# Antibody Fv mutants against a Conexibacter XRE family transcriptional regulator

Target, the Conexibacter XRE family transcriptional regulator: MGTRTLDRRRLDSPHRNPLLERFGLAARRLREERGLTRDAVGVASGLSPVYIGNIERGEVNPTLLTQTRLATGLGIPLDALVAAAFGDDERDR

Starting Fv, numbered sequentially along each chain: VH: QVQLVESGGGSVQPGRSLRLSCEASGFTFGYNYDHWVRQPPGKGLEWVSSIISYNGKTAYADSVKGRFTISRDNARNSLYLQMNSLRLEDTAFYYCAKESLDVRKPGGYKYYWGQGTLVTVSS VL: QSVLTQPPSASGTPGQRVTISCSGSSSNIGAFAVYWYQQLPGTAPKLLIYRNDKRPSGVPDRFSGSRSGTSASLAISGLRSEDEADYYCAAQDLSIIYSTVFGTGTKVTVL

Predicted starting complex, target first:
């Protein structure tokens, strides 16, 4: 049974993906503003510190559930994390 | 300017209850970690309890667990500490503190302390 | 329960540099940023250093902080008589999520 497994993860490769880089930078900024290490966010989120580092560098494409766990580890709801990353309405400032 | 003002302190006998309040004036939007911290006269600082504004999760020091309850009013950004079954060792200045994060801008982290309110437990 | 260990006192003459150590563990200073508080006699604590080495507005640059491994340090350069106070370090601790542990406190005396 060969299925044409469309590798959407390759098509959405994190290498040079500006969405993942913006998301990762915002997550890192908020973590550092809270004074948290990746270990501390890991304990609060259930994510490994290595995987958090990969997210922060834009090297992985986190699922919705992973993004939600990360936001919980930062003490904010997911919509706030997404707004911090992609709230382009603040660009004029 | 944000200011935090504690109230509700006083003198009570052991076994009685008190409710502390912390009101913020000039507050700004943010996702808070809110804290109660106490200091017995002439002694060091001791963490009592914390609450997270967005999801209401709480934590307590072992010395107060089961006796004290932290809560907040999200609309007013007010913080409370219900202190039941008070003991002599609960005598202290009680401070509220708020760690606020405004995610809409870089540098949106702020940290505020109140002036303290004295709780005295004596027979 | 957990506390961060500080020397009970430190002293210096005006103009000198004083350092205050803060010793913790992998569950607190090893995992979380360190905060420093100054408490002048008869007053509430005031945030002096946040997130290891950052100064809030109004805190002079002669106060500096650092964190390495499971320890932190506060330095006061150009010591002045108004620096005579109690100093506390603080960090969160993984043993109780959202907790804070405070240091034992250091009384700084200006000779």
């Amino acid at each position: 049974m060969g299925t044409r497994t469309l590798d959407r993860r390759r098509l959405d490769s994190p290498h040079r993906n500006p969405l993942l880089e913006r998301f990762g930078l915002a997550a890192r900024r908020l973590r550092e503003e809270r004074g948290l290490t990746r270990d501390a966010v890991g304990v609060a989120s259930g994510l490994s510190p290595v995987y958090i580092g990969n997210i922060e560098r834009g090297e992985v494409n986190p699922t919705l559930l992973t993004q939600t766990r990360l936001a919980t580890g930062l003490g904010i709801p997911l919509d706030a994390l997404v707004a911090a990353a992609f709230g382009d309405d603040e660009r004029d400032r | 300017q944000v200011q935090l003002v504690e109230s509700g302190g006083g003198s009570v006998q052991p076994g009685r209850s008190l409710r502390l309040s912390c009101e913020a004036s000039g507050f700004t939007f943010g996702y808070n970690y809110d804290h109660w911290v106490r200091q017995p006269p002439g002694k060091g600082l001791e963490w009592v309890s914390s609450i997270i504004s967005y999801n209401g999760k709480t934590a307590y020091a072992d010395s107060v667990k089961g006796r004290f309850t932290i809560s907040r009013d999200n609309a007013r950004n007010s913080l409370y500490l219900q202190m039941n079954s008070l003991r002599l060792e609960d005598t202290a200045f009680y401070y509220c503190a708020k760690e606020s994060l405004d995610v809409r801008k870089p540098g949106g982290y702020k940290y505020y302390w109140g002036q303290g309110t004295l709780v005295t437990v004596s027979s | 329960q957990s506390v961060l260990t500080q020397p009970p006192s430190a002293s210096g003459t005006p103009g000198q540099r004083v350092t205050i150590s803060c010793s913790g563990s992998s569950s607190n200073i090893g995992a979380f940023a360190v905060y420093w508080y100054q408490q002048l006699p008869g007053t509430a604590p005031k945030l002096l250093i946040y997130r290891n080495d950052k100064r809030p507005s109004g805190v002079p640059d002669r106060f500096s902080g650092s964190r390495s491994g499971t320890s932190a340090s506060l330095a006061i350069s150009g010591l002045r008589s108004e620096d005579e106070a109690d100093y506390y370090c603080a960090a969160q601790d993984l043993s109780i999520i959202y907790s804070t542990v405070f240091g034992t406190g250091t009384k700084v005396t200006v000779l």

All structures and binding effects here are computed predictions, not measurements.

## 1. Heavy Y31R + heavy Y33W + light A31W

Once these mutations are in the sequence, predicted affinity is far lower. Originally, heavy Tyr31 packs against target Ile76, Pro77 and Ala80, heavy Tyr33 against target Arg34 and Gly75, and light Ala31 hydrogen-bonds to target Thr37. The mutant has no reliable pose, so no single cause can be identified.

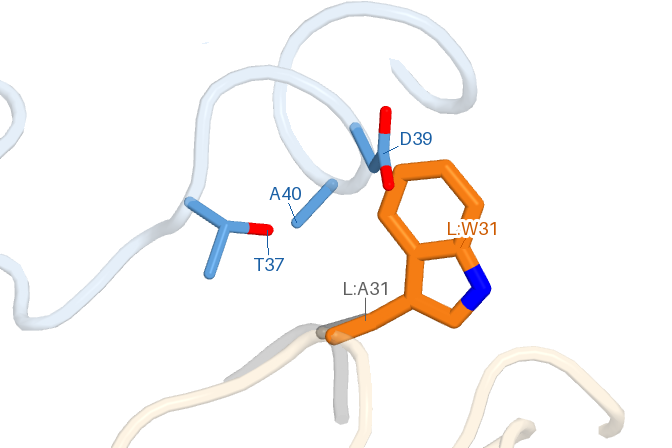
Light A31W overlaid on the earlier pose near target Thr37, Asp39 and Ala40, with the old side chain gray, the new one orange and target residues blue. Only one of the repeated predictions is pictured each time, with dashes for its possible hydrogen bonds; the text counts only contacts that most of the models share.

## 2. Heavy Y109I

Under Y109I, the modelled interface becomes much stronger. Tyrosine and the smaller, aliphatic isoleucine both pack against helical target Glu33 from CDR-H3, so the contacts do not explain the gain. This mutant becomes the running best.

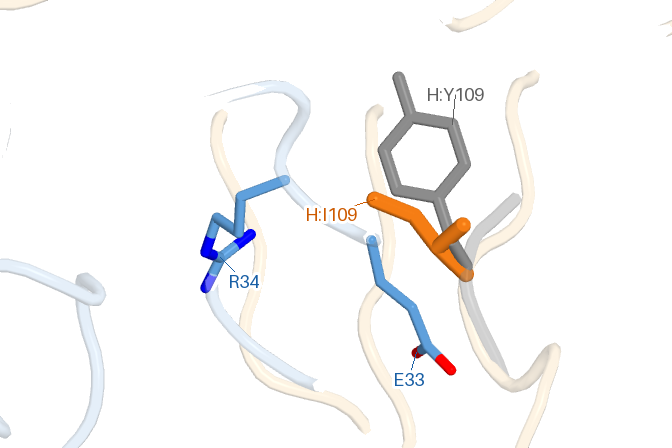
Heavy Y109I beside target Glu33 and Arg34.

## 3. Light A31P

For the A31P mutant, predicted affinity holds steady. Proline keeps this CDR-L1 position's backbone hydrogen bonds to target Thr37 and adds packing against it. The backbone probably does most of the work, and alanine stays.

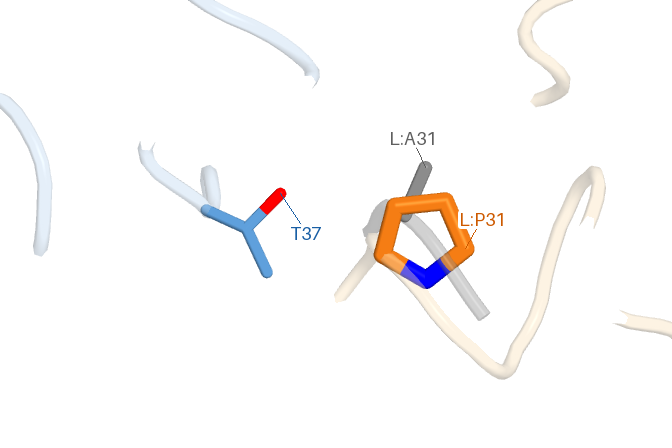
Light A31P beside target Thr37.

## 4. Heavy Y54F

Once Y54F is in place, predicted affinity is higher. In CDR-H2, tyrosine hydrogen-bonds to target Thr72 and packs on the target's Gly75, Ile76 and Pro77 loop. Phenylalanine keeps the loop contacts and packs against Thr72 instead, suggesting that this largely nonpolar patch prefers a ring without a hydroxyl. The mutation joins the running best.

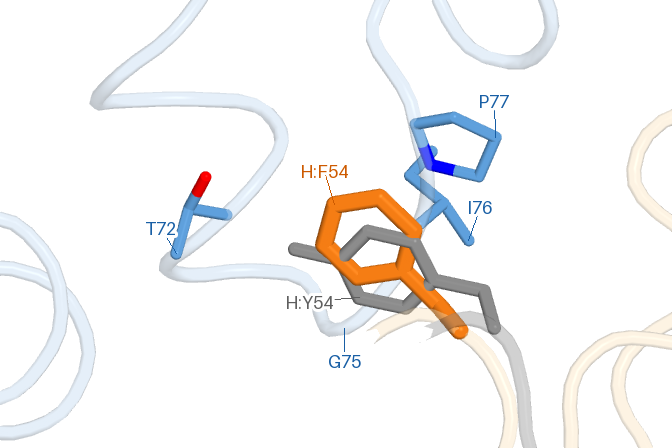
Heavy Y54F with target Thr72, Gly75, Ile76 and Pro77.

## 5. Heavy Y111F

Under Y111F, the modelled interface is neither stronger nor weaker. This CDR-H3 tyrosine only grazes target Glu33, and phenylalanine makes no consistent contact, so the hydroxyl seems to contribute little. The mutation is not kept.

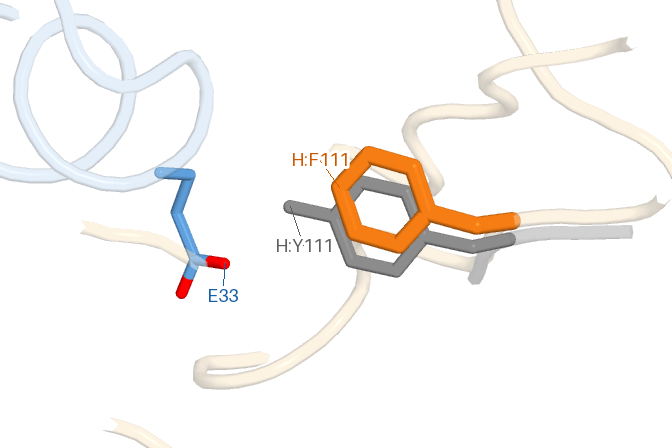
Heavy Y111F near target Glu33.

## 6. Light L94M

For the L94M mutant, computed affinity is about the same. Leucine in CDR-L3 packs on helical target Ala40 and Val43, whereas flexible methionine only brushes these and Asp39. Looser packing appears tolerable here, but leucine stays.

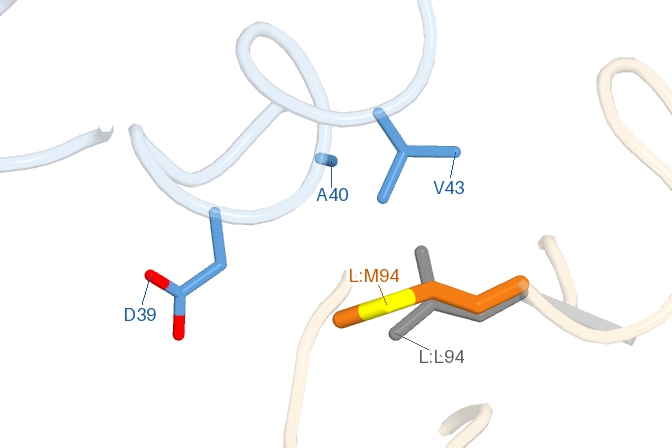
Light L94M with target Asp39, Ala40 and Val43.

## 7. Heavy V103Y

With V103Y in the sequence, predicted affinity is essentially unchanged. Both CDR-H3 residues hydrogen-bond through their backbone to target Arg29 and pack on target Leu30, Ala80 and Ala84. Tyrosine trades target Ile76 for Ala83, apparently an even exchange, and valine is retained.

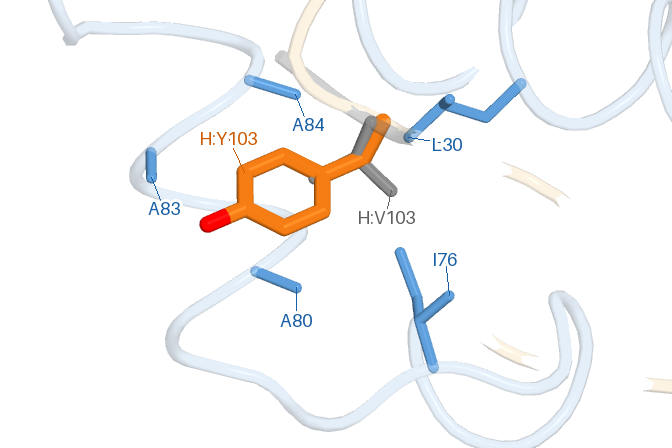
Heavy V103Y with target Leu30, Ile76, Ala80, Ala83 and Ala84.

## 8. Heavy I52N + heavy F54Y + light A31S

Under these mutations, the modelled interface becomes much weaker. Heavy Asn52 hydrogen-bonds to the backbone of target Gly75, which isoleucine only grazed, and light Ser31 adds a backbone bond to target Thr37. However, heavy Tyr54 loses phenylalanine's packing on target Thr72 and Gly75. Added polarity at this patch may be costly, though the effects cannot be separated. None is kept.

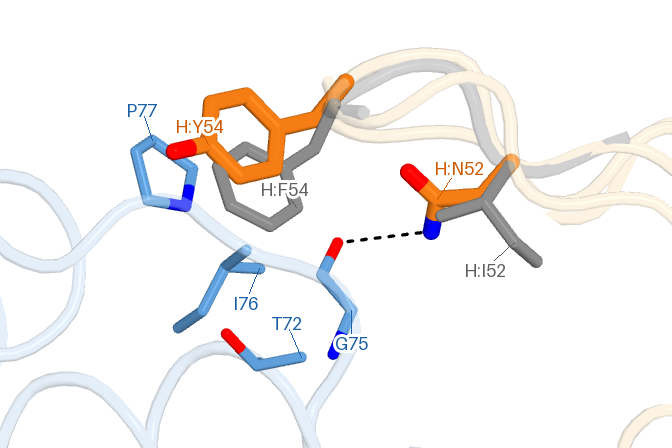
Heavy F54Y and I52N with target Thr72, Gly75, Ile76 and Pro77.

## 9. Heavy F54Q + heavy I109Y + light A31H

For this mutant, predicted affinity declines sharply, and no dependable pose emerges. It replaces the ring on the target's Thr72 to Pro77 patch with an amide, restores tyrosine beside target Glu33 and enlarges the residue facing target Thr37. Giving up both earlier gains plausibly contributes. The running best stands.

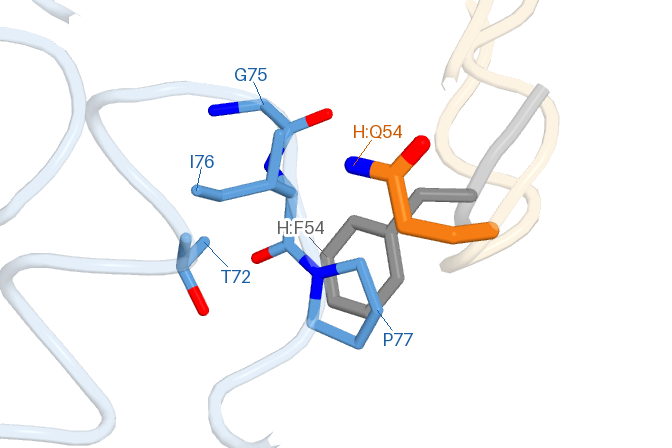
Heavy F54Q with target Thr72, Gly75, Ile76 and Pro77.

## 10. Heavy Y31M

Once Y31M is introduced, predicted affinity is lower. Methionine keeps this CDR-H1 position's packing on target Ile76, Pro77 and Ala80 but loses its backbone hydrogen bond to target Arg34. Heavy Tyr33 gains a bond to the target Gly75 backbone, while heavy Phe54 loses target Thr72 and heavy Val103 loses target Ile76. The rigid ring may help seat the neighbouring loops, and tyrosine stays.

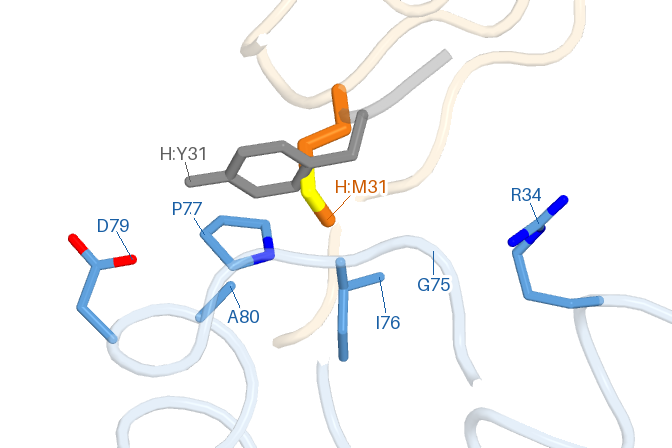
Heavy Y31M with target Arg34, Ile76, Pro77 and Ala80.

## 11. Heavy G107M + light F32M + light R51K

Under this combination, the modelled interface is about as strong as before. Heavy Met107 loses glycine's backbone hydrogen bond to target Glu33, while heavy Ile109 gains one. Light Met32 keeps target Ala40 but loses Leu36. Light Lys51 retains the bond to the target Glu32 backbone and adds a backbone bond and salt bridge with Glu33. Gains and losses may cancel, and nothing is carried forward.

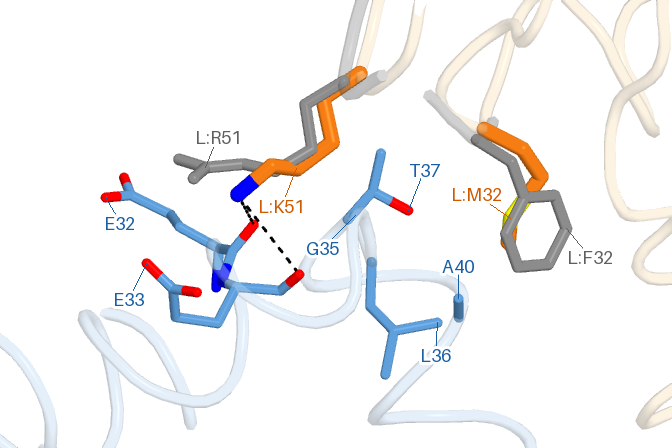
Light R51K and F32M with target Glu32, Glu33, Leu36 and Ala40.

## 12. Heavy V103Y + heavy G108R + light F32I

For this mutant, computed affinity falls steeply. Heavy Tyr103 lacks valine's contacts with target Arg29, Leu30 and Ile76. Heavy Arg108, like glycine, merely skims target Glu33, and light Ile32 loosens the packing on target Leu36 and Ala40. Light Arg51 does gain a salt bridge to target Glu33. Since V103Y alone is neutral, the other mutations or the combination are probably responsible. None is kept.

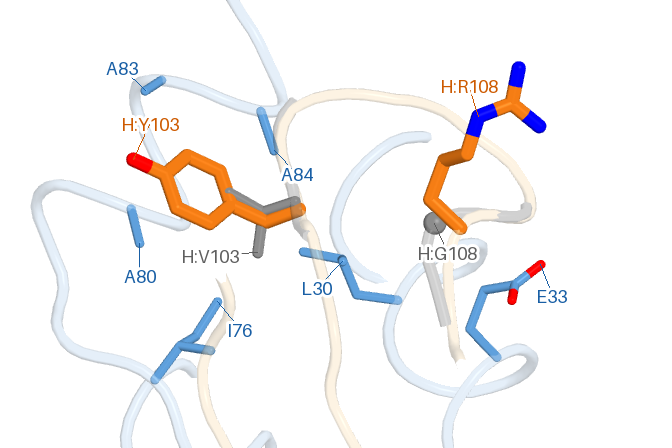
Heavy V103Y and G108R with target Leu30, Glu33, Ile76, Ala80, Ala83 and Ala84.

## 13. Light A31S + light Q92G + light Y98W

Once these mutations are present, predicted affinity is higher. Light Ser31 adds a backbone-to-backbone hydrogen bond with target Thr37, and light Gly92 drops glutamine's faint contacts with target Arg34 and Leu36. Light Trp98 packs on target Ala44, which tyrosine only grazed, and light Ile97 now reaches it too. Fuller nonpolar coverage of this helix may help, although no mutation is isolated. All three join the running best.

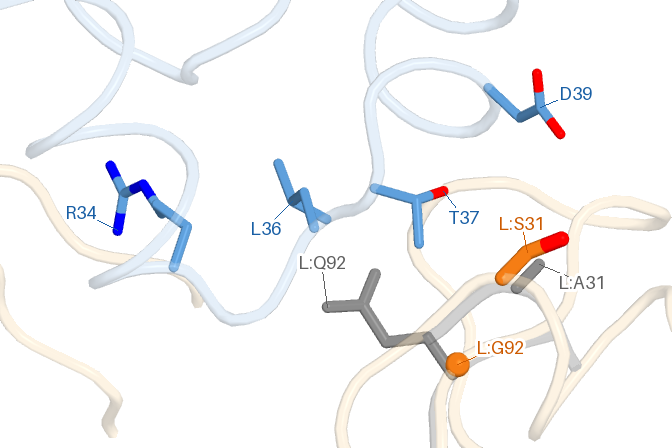
Light A31S and Q92G with target Arg34, Leu36, Thr37 and Asp39.

## 14. Heavy L101G

Under L101G, the modelled interface becomes far weaker. Leucine in CDR-H3 packs against target Leu30 and Arg34, while glycine makes no lasting contact. Heavy Phe54 also loses target Thr72 and light Ile97 loses target Ala44, though heavy Arg104 picks up target Ala83. Leucine looks like a hydrophobic anchor, and it stays.

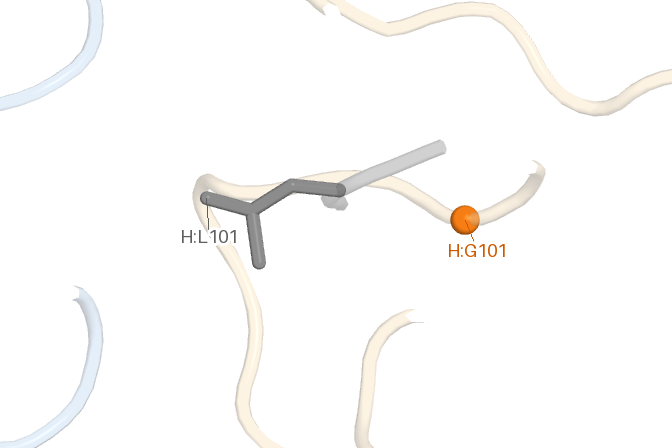
Heavy L101G, with the old binder overlaid on the new pose and no target residue close enough to draw.

## 15. Heavy N32Q

For the N32Q mutant, predicted affinity holds steady. Neither CDR-H1 amide consistently touches the target. Heavy Tyr31 and Tyr33 lose contacts with target Arg34, and heavy Tyr33 with target Gly75. Meanwhile, heavy Ile52 packs on Gly75 and light Trp98 on target Gly73 and Leu74, perhaps compensating. Asparagine is retained.

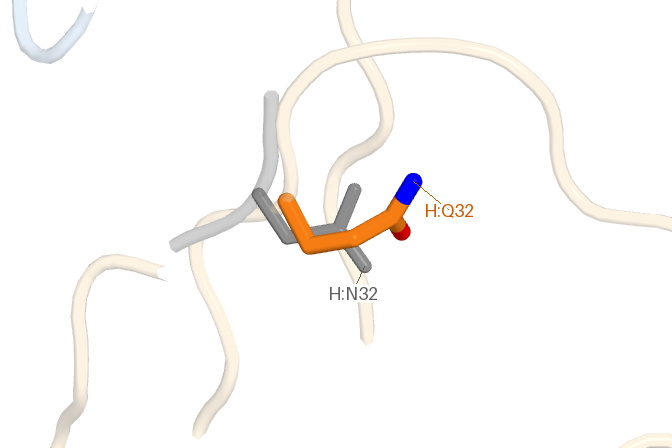
Heavy N32Q, with no target residue close enough to draw.

## 16. Light S31T

With S31T in the sequence, predicted affinity is lower. Threonine keeps one backbone hydrogen bond to target Thr37 but loses the backbone-to-backbone one. It packs on target Ala40, which light Leu94 loses, so its branched side chain may crowd this spot. New contacts from heavy Ile52 to target Gly75 and light Trp98 to target Gly73 apparently do not compensate. Serine stays.

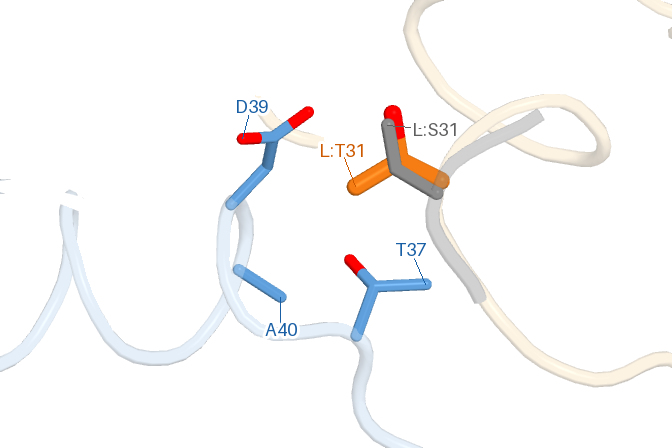
Light S31T with target Thr37, Asp39 and Ala40.

## What the target wants

The best design overall is mutant 13, carrying heavy Y54F + Y109I and light A31S + Q92G + Y98W. It has a confidently modelled interface and is predicted to bind far better than the start.

Final sequence: VH: QVQLVESGGGSVQPGRSLRLSCEASGFTFGYNYDHWVRQPPGKGLEWVSSIISFNGKTAYADSVKGRFTISRDNARNSLYLQMNSLRLEDTAFYYCAKESLDVRKPGGIKYYWGQGTLVTVSS VL: QSVLTQPPSASGTPGQRVTISCSGSSSNIGSFAVYWYQQLPGTAPKLLIYRNDKRPSGVPDRFSGSRSGTSASLAISGLRSEDEADYYCAAGDLSIIWSTVFGTGTKVTVL

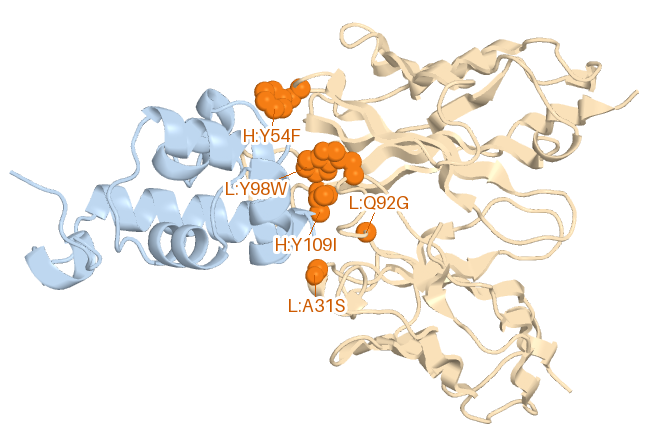
The final complex, with the target pale blue, the binder pale orange and side chains that differ from the start as orange spheres.

The predictions favor nonpolar packing on the target's Thr72 to Ala80 stretch, with phenylalanine at heavy 54 and tyrosine at heavy 31. Against the target helix bearing Leu30, Glu33 and Arg34, they favor leucine at heavy 101 and isoleucine over tyrosine at heavy 109. Heavy 103 accepts valine or tyrosine.

Backbone hydrogen bonds link CDR-H3 to target Arg29 and Glu33, and CDR-L1 to target Gly35 and Thr37. Light 31 appears to suit a compact residue such as serine, alanine or proline. Hydrophobic light Phe32, Leu94, Ile97 and Trp98 cover target Leu36, Ala40, Val43 and Ala44, though Trp98 is tested only alongside Ser31 and Gly92.

The predictions argue against glycine at heavy 101, methionine at heavy 31, threonine at light 31 and polar groups at heavy 54. Salt bridges to target Glu33 appear only in combinations with no predicted gain.